A binder for this site on the mannose-6-phosphate isomerase type II C-terminal domain-containing protein from the Parcubacteria group faces a mixed chemical problem. Hydrophobic side chains lie among acidic and basic ones, and covering the former risks stripping water from the latter.

Target sequence: MEHEIKKETRPWGEFVQYVFNEKCTVKIITVKKGEELSLQSHENRDELWVAIDNDLKVELDGREIFPKREDIVFIPRKSKHRLSAPNKKGRILEVSFGDFDEKDEIRYEDKYGRK

Starting antibody Fv: VH: QVQLTESGPGLVAPSQSLSITCTVSGFFFFALEVHWVRQPPGKGLEWLVVIDNNDYSDYNSALKSRLSISKDNSKSQVFLKMNSLQTDDTAMYYCARMHASDYWGQGTTLTVSS VL: DIELTQSPATLSVTPGDSVSLSCRASQSIYDFVHWYQQKSHESPRLLIKYASELQSGIPSRFSGSGSGTDFTLSINSVETEDFGMYFCQQAWKLPFTFGGGTKLEIK

Backbone model:
Amino acid sequence: MEHEIKKETRPWGEFVQYVFNEKCTVKIITVKKGEELSLQSHENRDELWVAIDNDLKVELDGREIFPKREDIVFIPRKSKHRLSAPNKKGRILEVSFGDFDEKDEIRYEDKYGRK
Amino acid sequence: QVQLTESGPGLVAPSQSLSITCTVSGFFFFALEVHWVRQPPGKGLEWLVVIDNNDYSDYNSALKSRLSISKDNSKSQVFLKMNSLQTDDTAMYYCARMHASDYWGQGTTLTVSS
Amino acid sequence: DIELTQSPATLSVTPGDSVSLSCRASQSIYDFVHWYQQKSHESPRLLIKYASELQSGIPSRFSGSGSGTDFTLSINSVETEDFGMYFCQQAWKLPFTFGGGTKLEIK
Repeated sequence: MEHEIKKETRPWGEFVQYVFNEKCTVKIITVKKGEELSLQSHENRDELWVAIDNDLKVELDGREIFPKREDIVFIPRKSKHRLSAPNKKGRILEVSFGDFDEKDEIRYEDKYGRK
Repeated sequence: QVQLTESGPGLVAPSQSLSITCTVSGFFFFALEVHWVRQPPGKGLEWLVVIDNNDYSDYNSALKSRLSISKDNSKSQVFLKMNSLQTDDTAMYYCARMHASDYWGQGTTLTVSS
Repeated sequence: DIELTQSPATLSVTPGDSVSLSCRASQSIYDFVHWYQQKSHESPRLLIKYASELQSGIPSRFSGSGSGTDFTLSINSVETEDFGMYFCQQAWKLPFTFGGGTKLEIK
């Protein structure tokens, strides 16, 4: 299923569309300096992450990505991903497409032992 | 849906450079990663390089000195360049999204011959 | 780099036979293995993703199993259209790598 993520230019400026007329759950995730989420995947949902702050690290399917403010990272279902804040506290806006289920999570690595 | 289409020169002389283009259609190009994979005639698949929308790229270490990859988001295109071509670079070249998807281009043949 | 070793290199079978193809990883890759079929002069075609998930549009005679380092692609009752090359690919971390392939050919 394809999501309508796009950037459009207008005489007054521009906008970025993250979601268009579909069910989603949106939250801001804050990661403390030096902390990380578990390395995980979701069986049944895609996600879009929008960096609110610089200095975040995203691991995605064997890549290490350092998004700048307002950069996006698309996370297909099943993709292995982890968010961390190695240098200072940072925030990401998470869009979860479709129905959100907290139990839809497989953890591969967890600094806090919560597997 | 996402579709990928390769285009390239077909025939190139040894020591010349390759430039091939992957044209992507679909809503995700802005966020899409693209990989290049090649296959010499009658042989297996060799991963070459990836590029994404976050300034990340990584190369097959054996070919890194000869490869470069770039994007043009306004044209929804990814460009692969390879220098110092030799006859053993003759192969089918594919662009693809490799992780969890069935998005492969049809491939474009490169023949390196005098 | 994570090495994938496919065996056997060639399987010669008669249509109707059932076969299993092996892929072994040099380190644990959990279930991050994809299987592709490739016929002559065609692009690779995804059959199985994440070790065991059948791709949409692929016949149910194909199945995958395994986790960690040992993975199997099974074809129950081979049909004439199934002859060709089969590759496994690890998707756990970059650089992504492929096995050397198994050729399925008519006996």

Residues are numbered sequentially along each chain. Every structure and every effect on binding described here came from computation, not experiment.

## Step 1: Y56F and L94M

Given heavy-chain Y56F and light-chain L94M, the binder was predicted to bind worse than the starting design. Both original residues had rested against target Arg63. The variant could not be placed reliably, so contacts did not explain the loss.

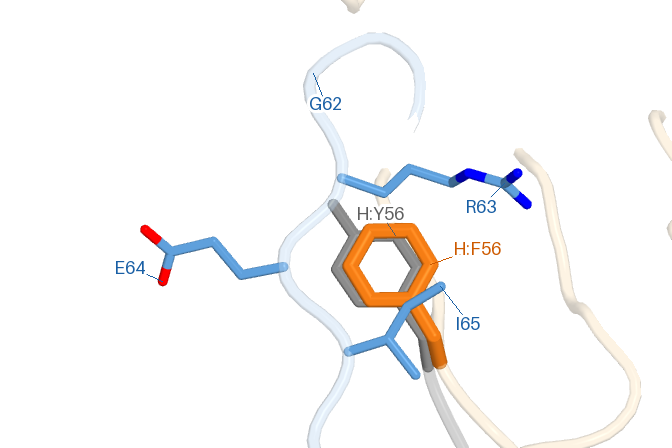
Heavy-chain Y56F, old side chain gray and new orange, with target Arg63 and Ile65 in blue. Throughout, dashed lines are the polar contacts of just the one model drawn; the text follows the consensus of the predictions, so the two can differ.

## Step 2: F32E and W92L

Light-chain F32E and W92L rendered the modelled binder less potent. Light-chain Trp92 had covered target Lys80 and Tyr108, which light-chain Phe32 only grazed. No dependable structure emerged, leaving lost aromatic surface as a possible cause.

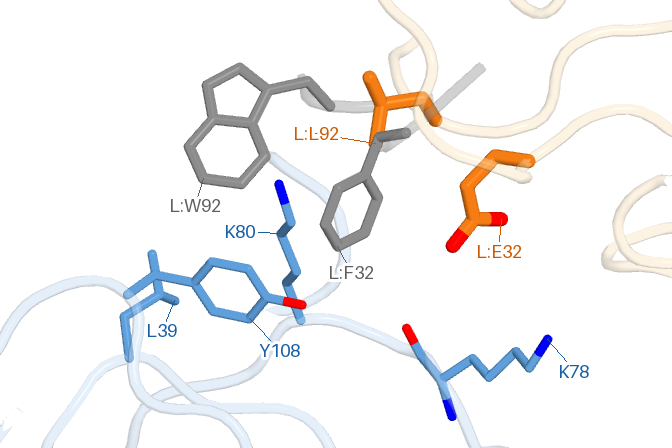
Light-chain F32E and W92L with target Lys78, Lys80 and Tyr108.

## Step 3: L32F and A91N

Heavy-chain L32F with light-chain A91N, versus the running best: predicted stronger. Heavy-chain position 32 made no lasting target contact in either form, and light-chain Asn91 merely brushed target Asp61.

The benefit may have been indirect: heavy-chain Tyr56 moved from target Arg63 to Ile65 and Phe66, while heavy-chain Asn54 moved from target Ile65 to Asp71. Both swaps were carried forward.

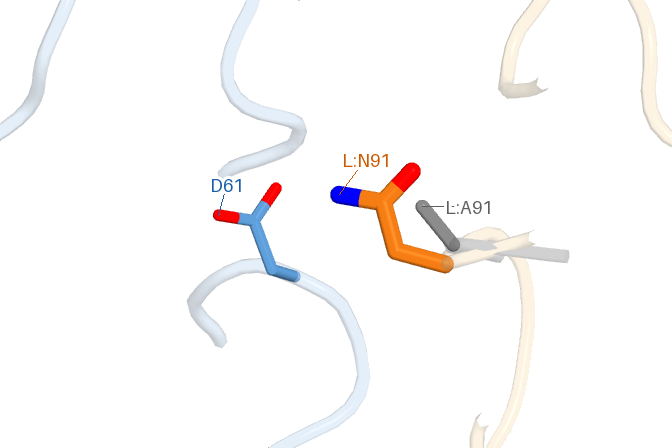
Light-chain A91N with target Asp61.

## Step 4: F28Y and L94F

Heavy-chain F28Y and light-chain L94F made little difference to predicted binding. The tyrosine skimmed target His3 and Ile5 from a previously disengaged position, and the new phenylalanine met target Gly62 and Arg63 as leucine had. Neither swap was kept.

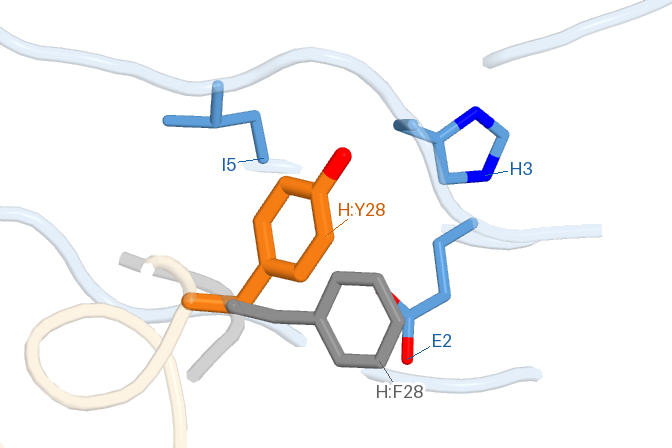
Heavy-chain F28Y with target Glu2, His3 and Ile5.

## Step 5: D52F and F96W

Bearing heavy-chain D52F and light-chain F96W, the binder was expected to bind far less strongly. Heavy-chain Asp52 had formed a salt bridge with target Arg63, while light-chain Phe96 had scarcely reached target Asp61. Phenylalanine cannot form that bridge, but without a reliable structure the cause remained uncertain.

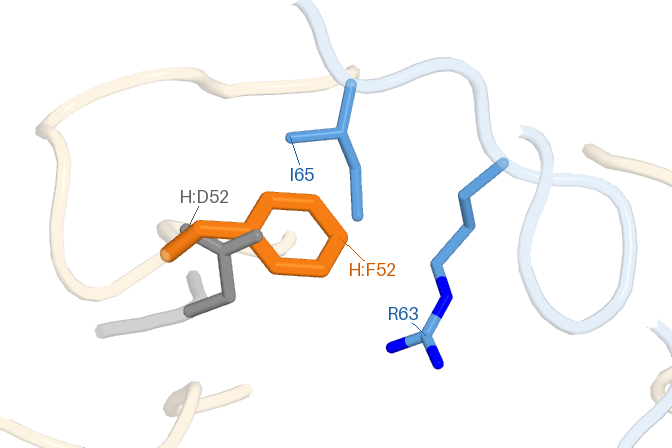
Heavy-chain D52F with target Arg63 and Ile65.

## Step 6: F30L and F32L

With heavy-chain F30L and light-chain F32L, computed binding was weaker than in the running best. Heavy-chain Phe30 had spanned target Ile5, Lys6, Lys7 and Ile72, whereas leucine retained only Lys7. The light-chain swap gave up packing against target Lys80 and Tyr108. Leucine probably offered too little surface at one or both positions.

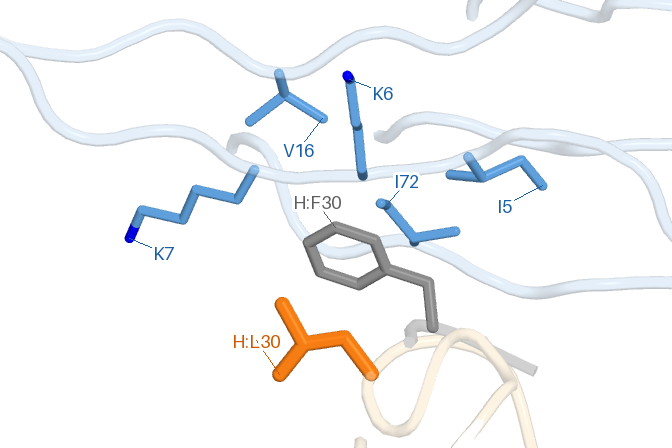
Heavy-chain F30L with target Ile5, Lys6, Lys7 and Ile72.

## Step 7: Y56W

Given heavy-chain Y56W alone, the binder was predicted to bind far worse. The tyrosine had lain against target Ile65 and Phe66 and hydrogen-bonded to the latter's backbone. The bulkier indole may have fitted poorly, although no trustworthy model showed how.

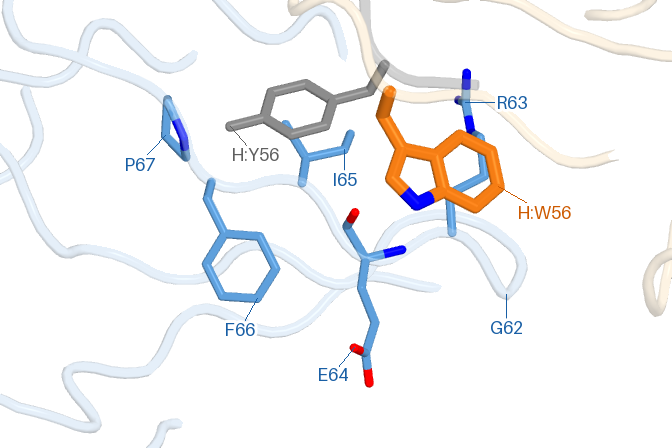
Heavy-chain Y56W with target Arg63, Ile65 and Phe66.

## Step 8: D52M and E53D

Heavy-chain D52M and light-chain E53D rendered the modelled binder far less potent. Methionine touched target Arg63 and Ile65 but forfeited the salt bridge to Arg63. Light-chain Glu53 had paired with target Arg77 and Lys78, whereas the shorter aspartate only leaned on Lys78. Heavy-chain Asn54 also lost its hydrogen bond to target Ile72. Packing apparently could not replace these polar links.

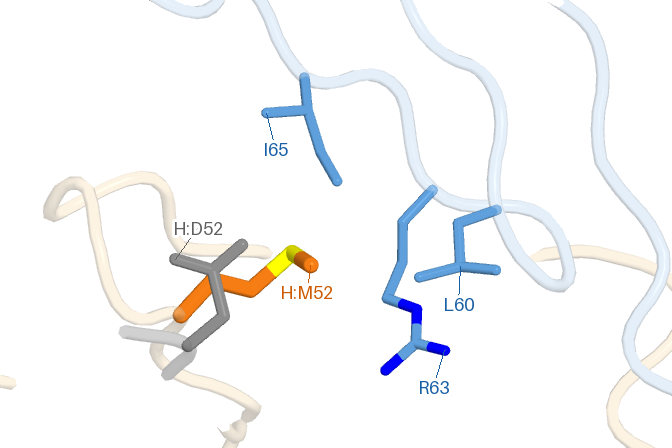
Heavy-chain D52M with target Leu60, Arg63 and Ile65.

## Step 9: Y30F and F32W

Light-chain Y30F with F32W, versus the running best: predicted far weaker. Both original rings had contacted target Tyr108, with light-chain Phe32 also meeting target Lys80. The variant's placement was too uncertain to distinguish the missing hydroxyl from the added bulk as a cause.

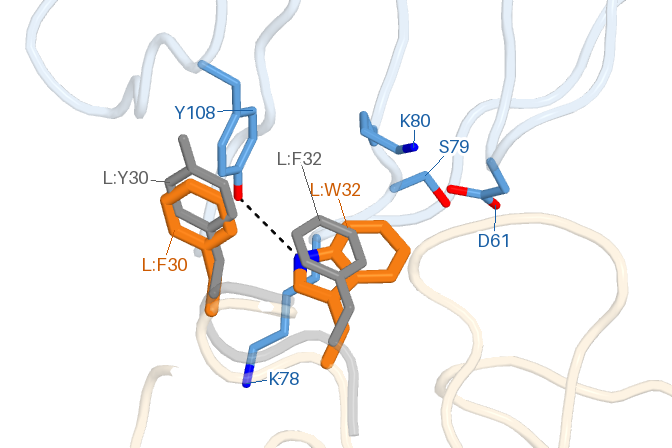
Light-chain Y30F and F32W with target Lys80 and Tyr108.

## Step 10: N54Y and A100M

Heavy-chain N54Y and A100M left predicted binding about the same. The tyrosine exchanged target Asp71 for Ile65, Ile72 and Val73, preserving the hydrogen bond to Ile72's backbone. Methionine, like alanine, sat against target Pro76.

Losses nearby may have cancelled any gain: heavy-chain Asn53 lost its own bond to target Ile72, and heavy-chain Tyr56 slid from target Ile65 and Phe66 to Arg63. Neither swap was kept.

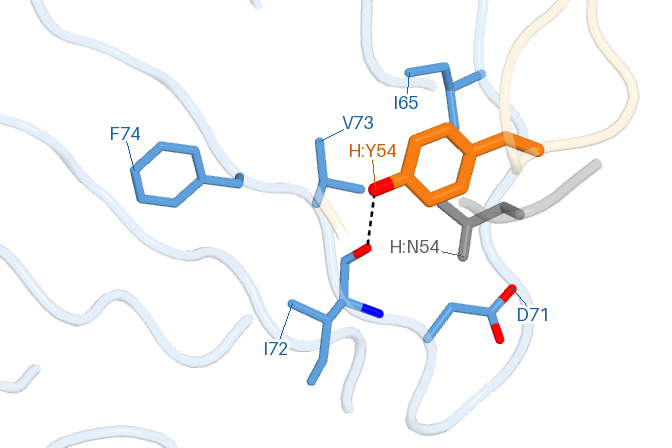
Heavy-chain N54Y with target Ile65, Asp71, Ile72 and Val73.

## Step 11: Y56I and L94Q

Bearing heavy-chain Y56I and light-chain L94Q, the binder was expected to bind less strongly. Isoleucine held target Ile65 but lost both packing and hydrogen bonding to Phe66. Glutamine held target Arg63 but lost Gly62. Either retreat could have mattered.

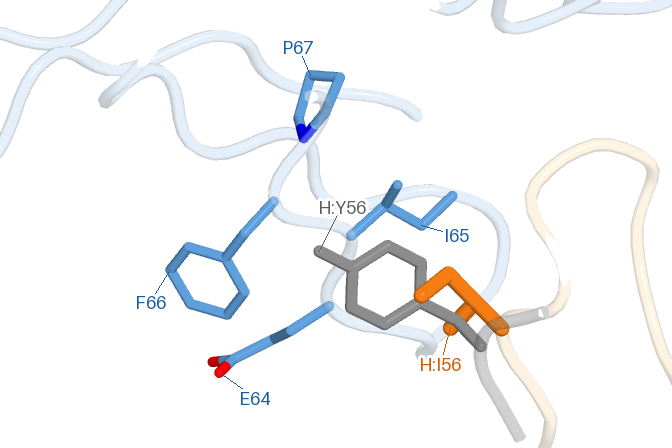
Heavy-chain Y56I with target Ile65 and Phe66.

## Step 12: D52Y and Y56W

In the heavy-chain D52Y and Y56W variant, computed binding was far weaker. No credible complex was obtained, but the swaps removed a charge partner of target Arg63 and repeated the unfavorable change beside target Ile65 and Phe66.

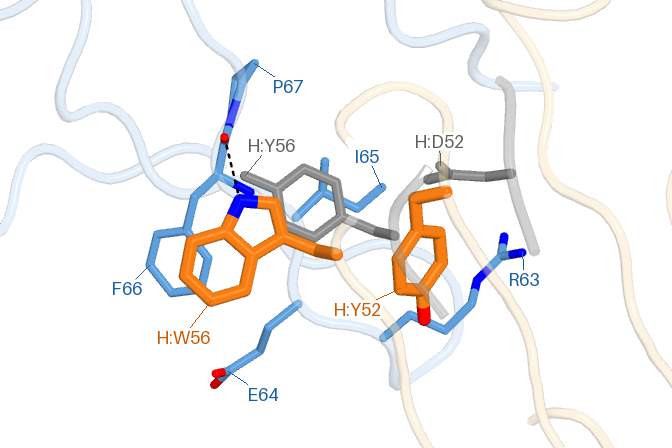
Heavy-chain D52Y and Y56W with target Arg63, Ile65 and Phe66.

## Step 13: N54I and Y56W

Given heavy-chain N54I and Y56W, the binder was predicted to bind worse. Isoleucine met target Pro67 and Asp71 but lacked asparagine's hydrogen bond to Ile72. Tryptophan left target Phe66 to lie along Arg63, Glu64 and Ile65, bonding to Glu64's backbone. The new contacts seemingly did not repay those lost.

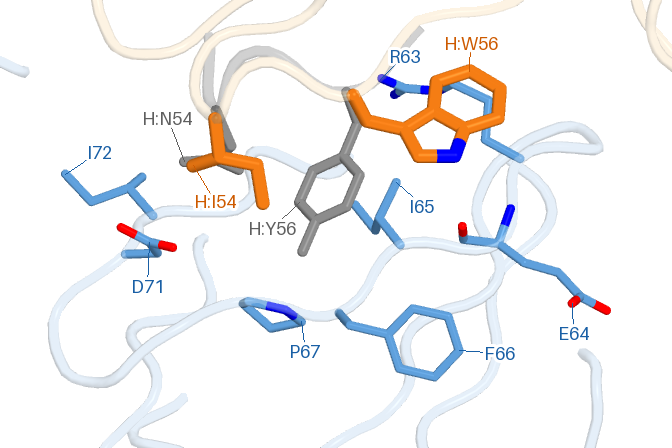
Heavy-chain N54I and Y56W with target Glu64, Ile65, Pro67 and Asp71.

## Step 14: F28Y and F30N

Heavy-chain F28Y and F30N left the modelled binder about equally potent. Asparagine surrendered phenylalanine's packing on target Ile5, Lys6, Lys7 and Ile72, but the tyrosine picked up Ile5 and Lys6. One ring may have stood in for another. The running best stayed unchanged.

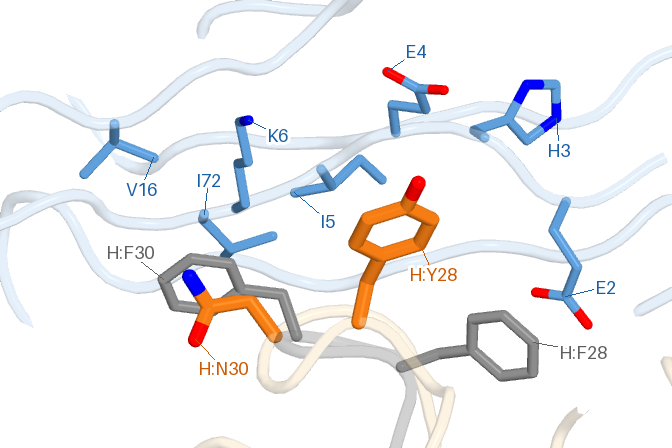
Heavy-chain F28Y and F30N with target Ile5, Lys6 and Ile72.

## Step 15: A31V and D31Q

Heavy-chain A31V with light-chain D31Q, versus the running best: predicted stronger. Alanine had hardly reached target Phe74, whereas valine nestled against both Ile5 and Phe74. Glutamine turned a glancing contact with target Tyr108 into a hydrogen bond.

Extra reach at either position plausibly outweighed the loss of the salt bridge between heavy-chain Glu33 and target Arg63. Both swaps joined the running best.

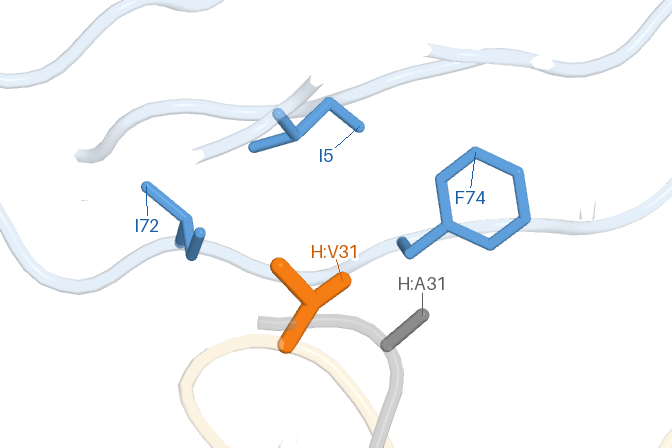
Heavy-chain A31V with target Ile5, Ile72 and Phe74.

## Step 16: N54R and E53Q

Heavy-chain N54R and light-chain E53Q made predicted binding far worse. Arginine abandoned asparagine's contacts with target Asp71 and Ile72 and found no stable partner. Neutral glutamine lost the salt bridges to target Arg77 and Lys78. Both swaps also made the binder more positive, probably a poor match for a site with so many basic residues.

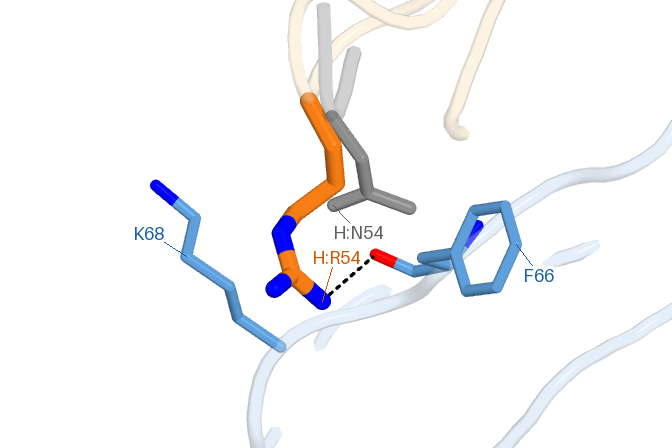
Heavy-chain N54R with target Phe66 and Lys68, the old binder superimposed on the new pose.

## Step 17: Y56W

Bearing heavy-chain Y56W, the updated running best was expected to bind less strongly. Tryptophan preserved tyrosine's packing against target Ile65 and Phe66 and its backbone hydrogen bond to Arg63, so local contacts did not explain the result. Elsewhere, heavy-chain Glu33 regained its salt bridge while light-chain Glu53 lost its bridge to target Arg77, suggesting a wider shift.

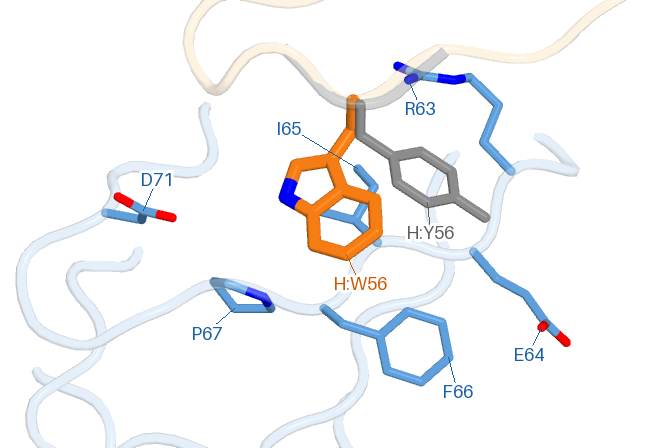
Heavy-chain Y56W with target Arg63, Ile65 and Phe66.

## Step 18: F96Y

In the light-chain F96Y variant, computed binding was stronger than in the running best. Phenylalanine had simply rested against target Asp61, whereas tyrosine hydrogen-bonded to its backbone, presumably through the added hydroxyl. Heavy-chain Glu33 also paired with target Arg63 again. Made alone, this swap could be credited with the gain, and it was kept.

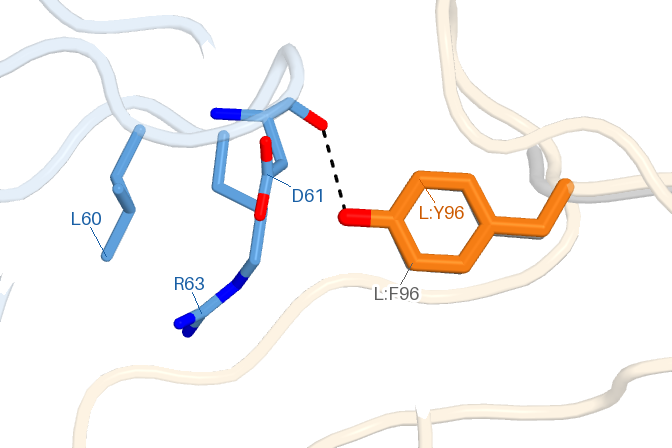
Light-chain F96Y with target Leu60, Asp61 and Arg63.

## The resulting design

The overall best carried heavy-chain A31V and L32F with light-chain D31Q, A91N and F96Y. It was predicted to bind far better than the start, with a confidently modelled interface.

Final sequence: VH: QVQLTESGPGLVAPSQSLSITCTVSGFFFFVFEVHWVRQPPGKGLEWLVVIDNNDYSDYNSALKSRLSISKDNSKSQVFLKMNSLQTDDTAMYYCARMHASDYWGQGTTLTVSS VL: DIELTQSPATLSVTPGDSVSLSCRASQSIYQFVHWYQQKSHESPRLLIKYASELQSGIPSRFSGSGSGTDFTLSINSVETEDFGMYFCQQNWKLPYTFGGGTKLEIK

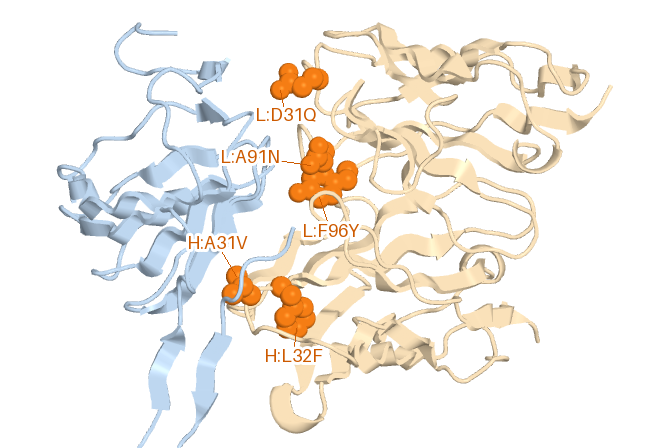
The final complex, target pale blue and binder pale orange, with changed side chains as orange spheres.

## What this target wants

The predictions favored acids facing the target's basic residues: heavy-chain Glu33, Asp52 and Asp58 around target Arg63, and light-chain Glu53 reaching target Arg77 and Lys78. They also favored hydrogen bonds to the target's backbone, from heavy-chain Asn53 and Asn54 to target Ile72, heavy-chain Tyr56 to target Phe66, and light-chain Tyr96 to target Asp61.

The preferred packing placed hydrophobic heavy-chain Phe30 and Val31 over the patch around target Ile5, Ile72 and Phe74. Aromatic light-chain Tyr30, Phe32 and Trp92 gathered at target Tyr108, where light-chain Gln31 added a hydrogen bond.

The clearest swap to avoid was heavy-chain Y56W, twice predicted to weaken binding on its own. Paired swaps also argued, less directly, against removing the charge of heavy-chain Asp52, shortening or neutralizing light-chain Glu53, or replacing light-chain Phe32.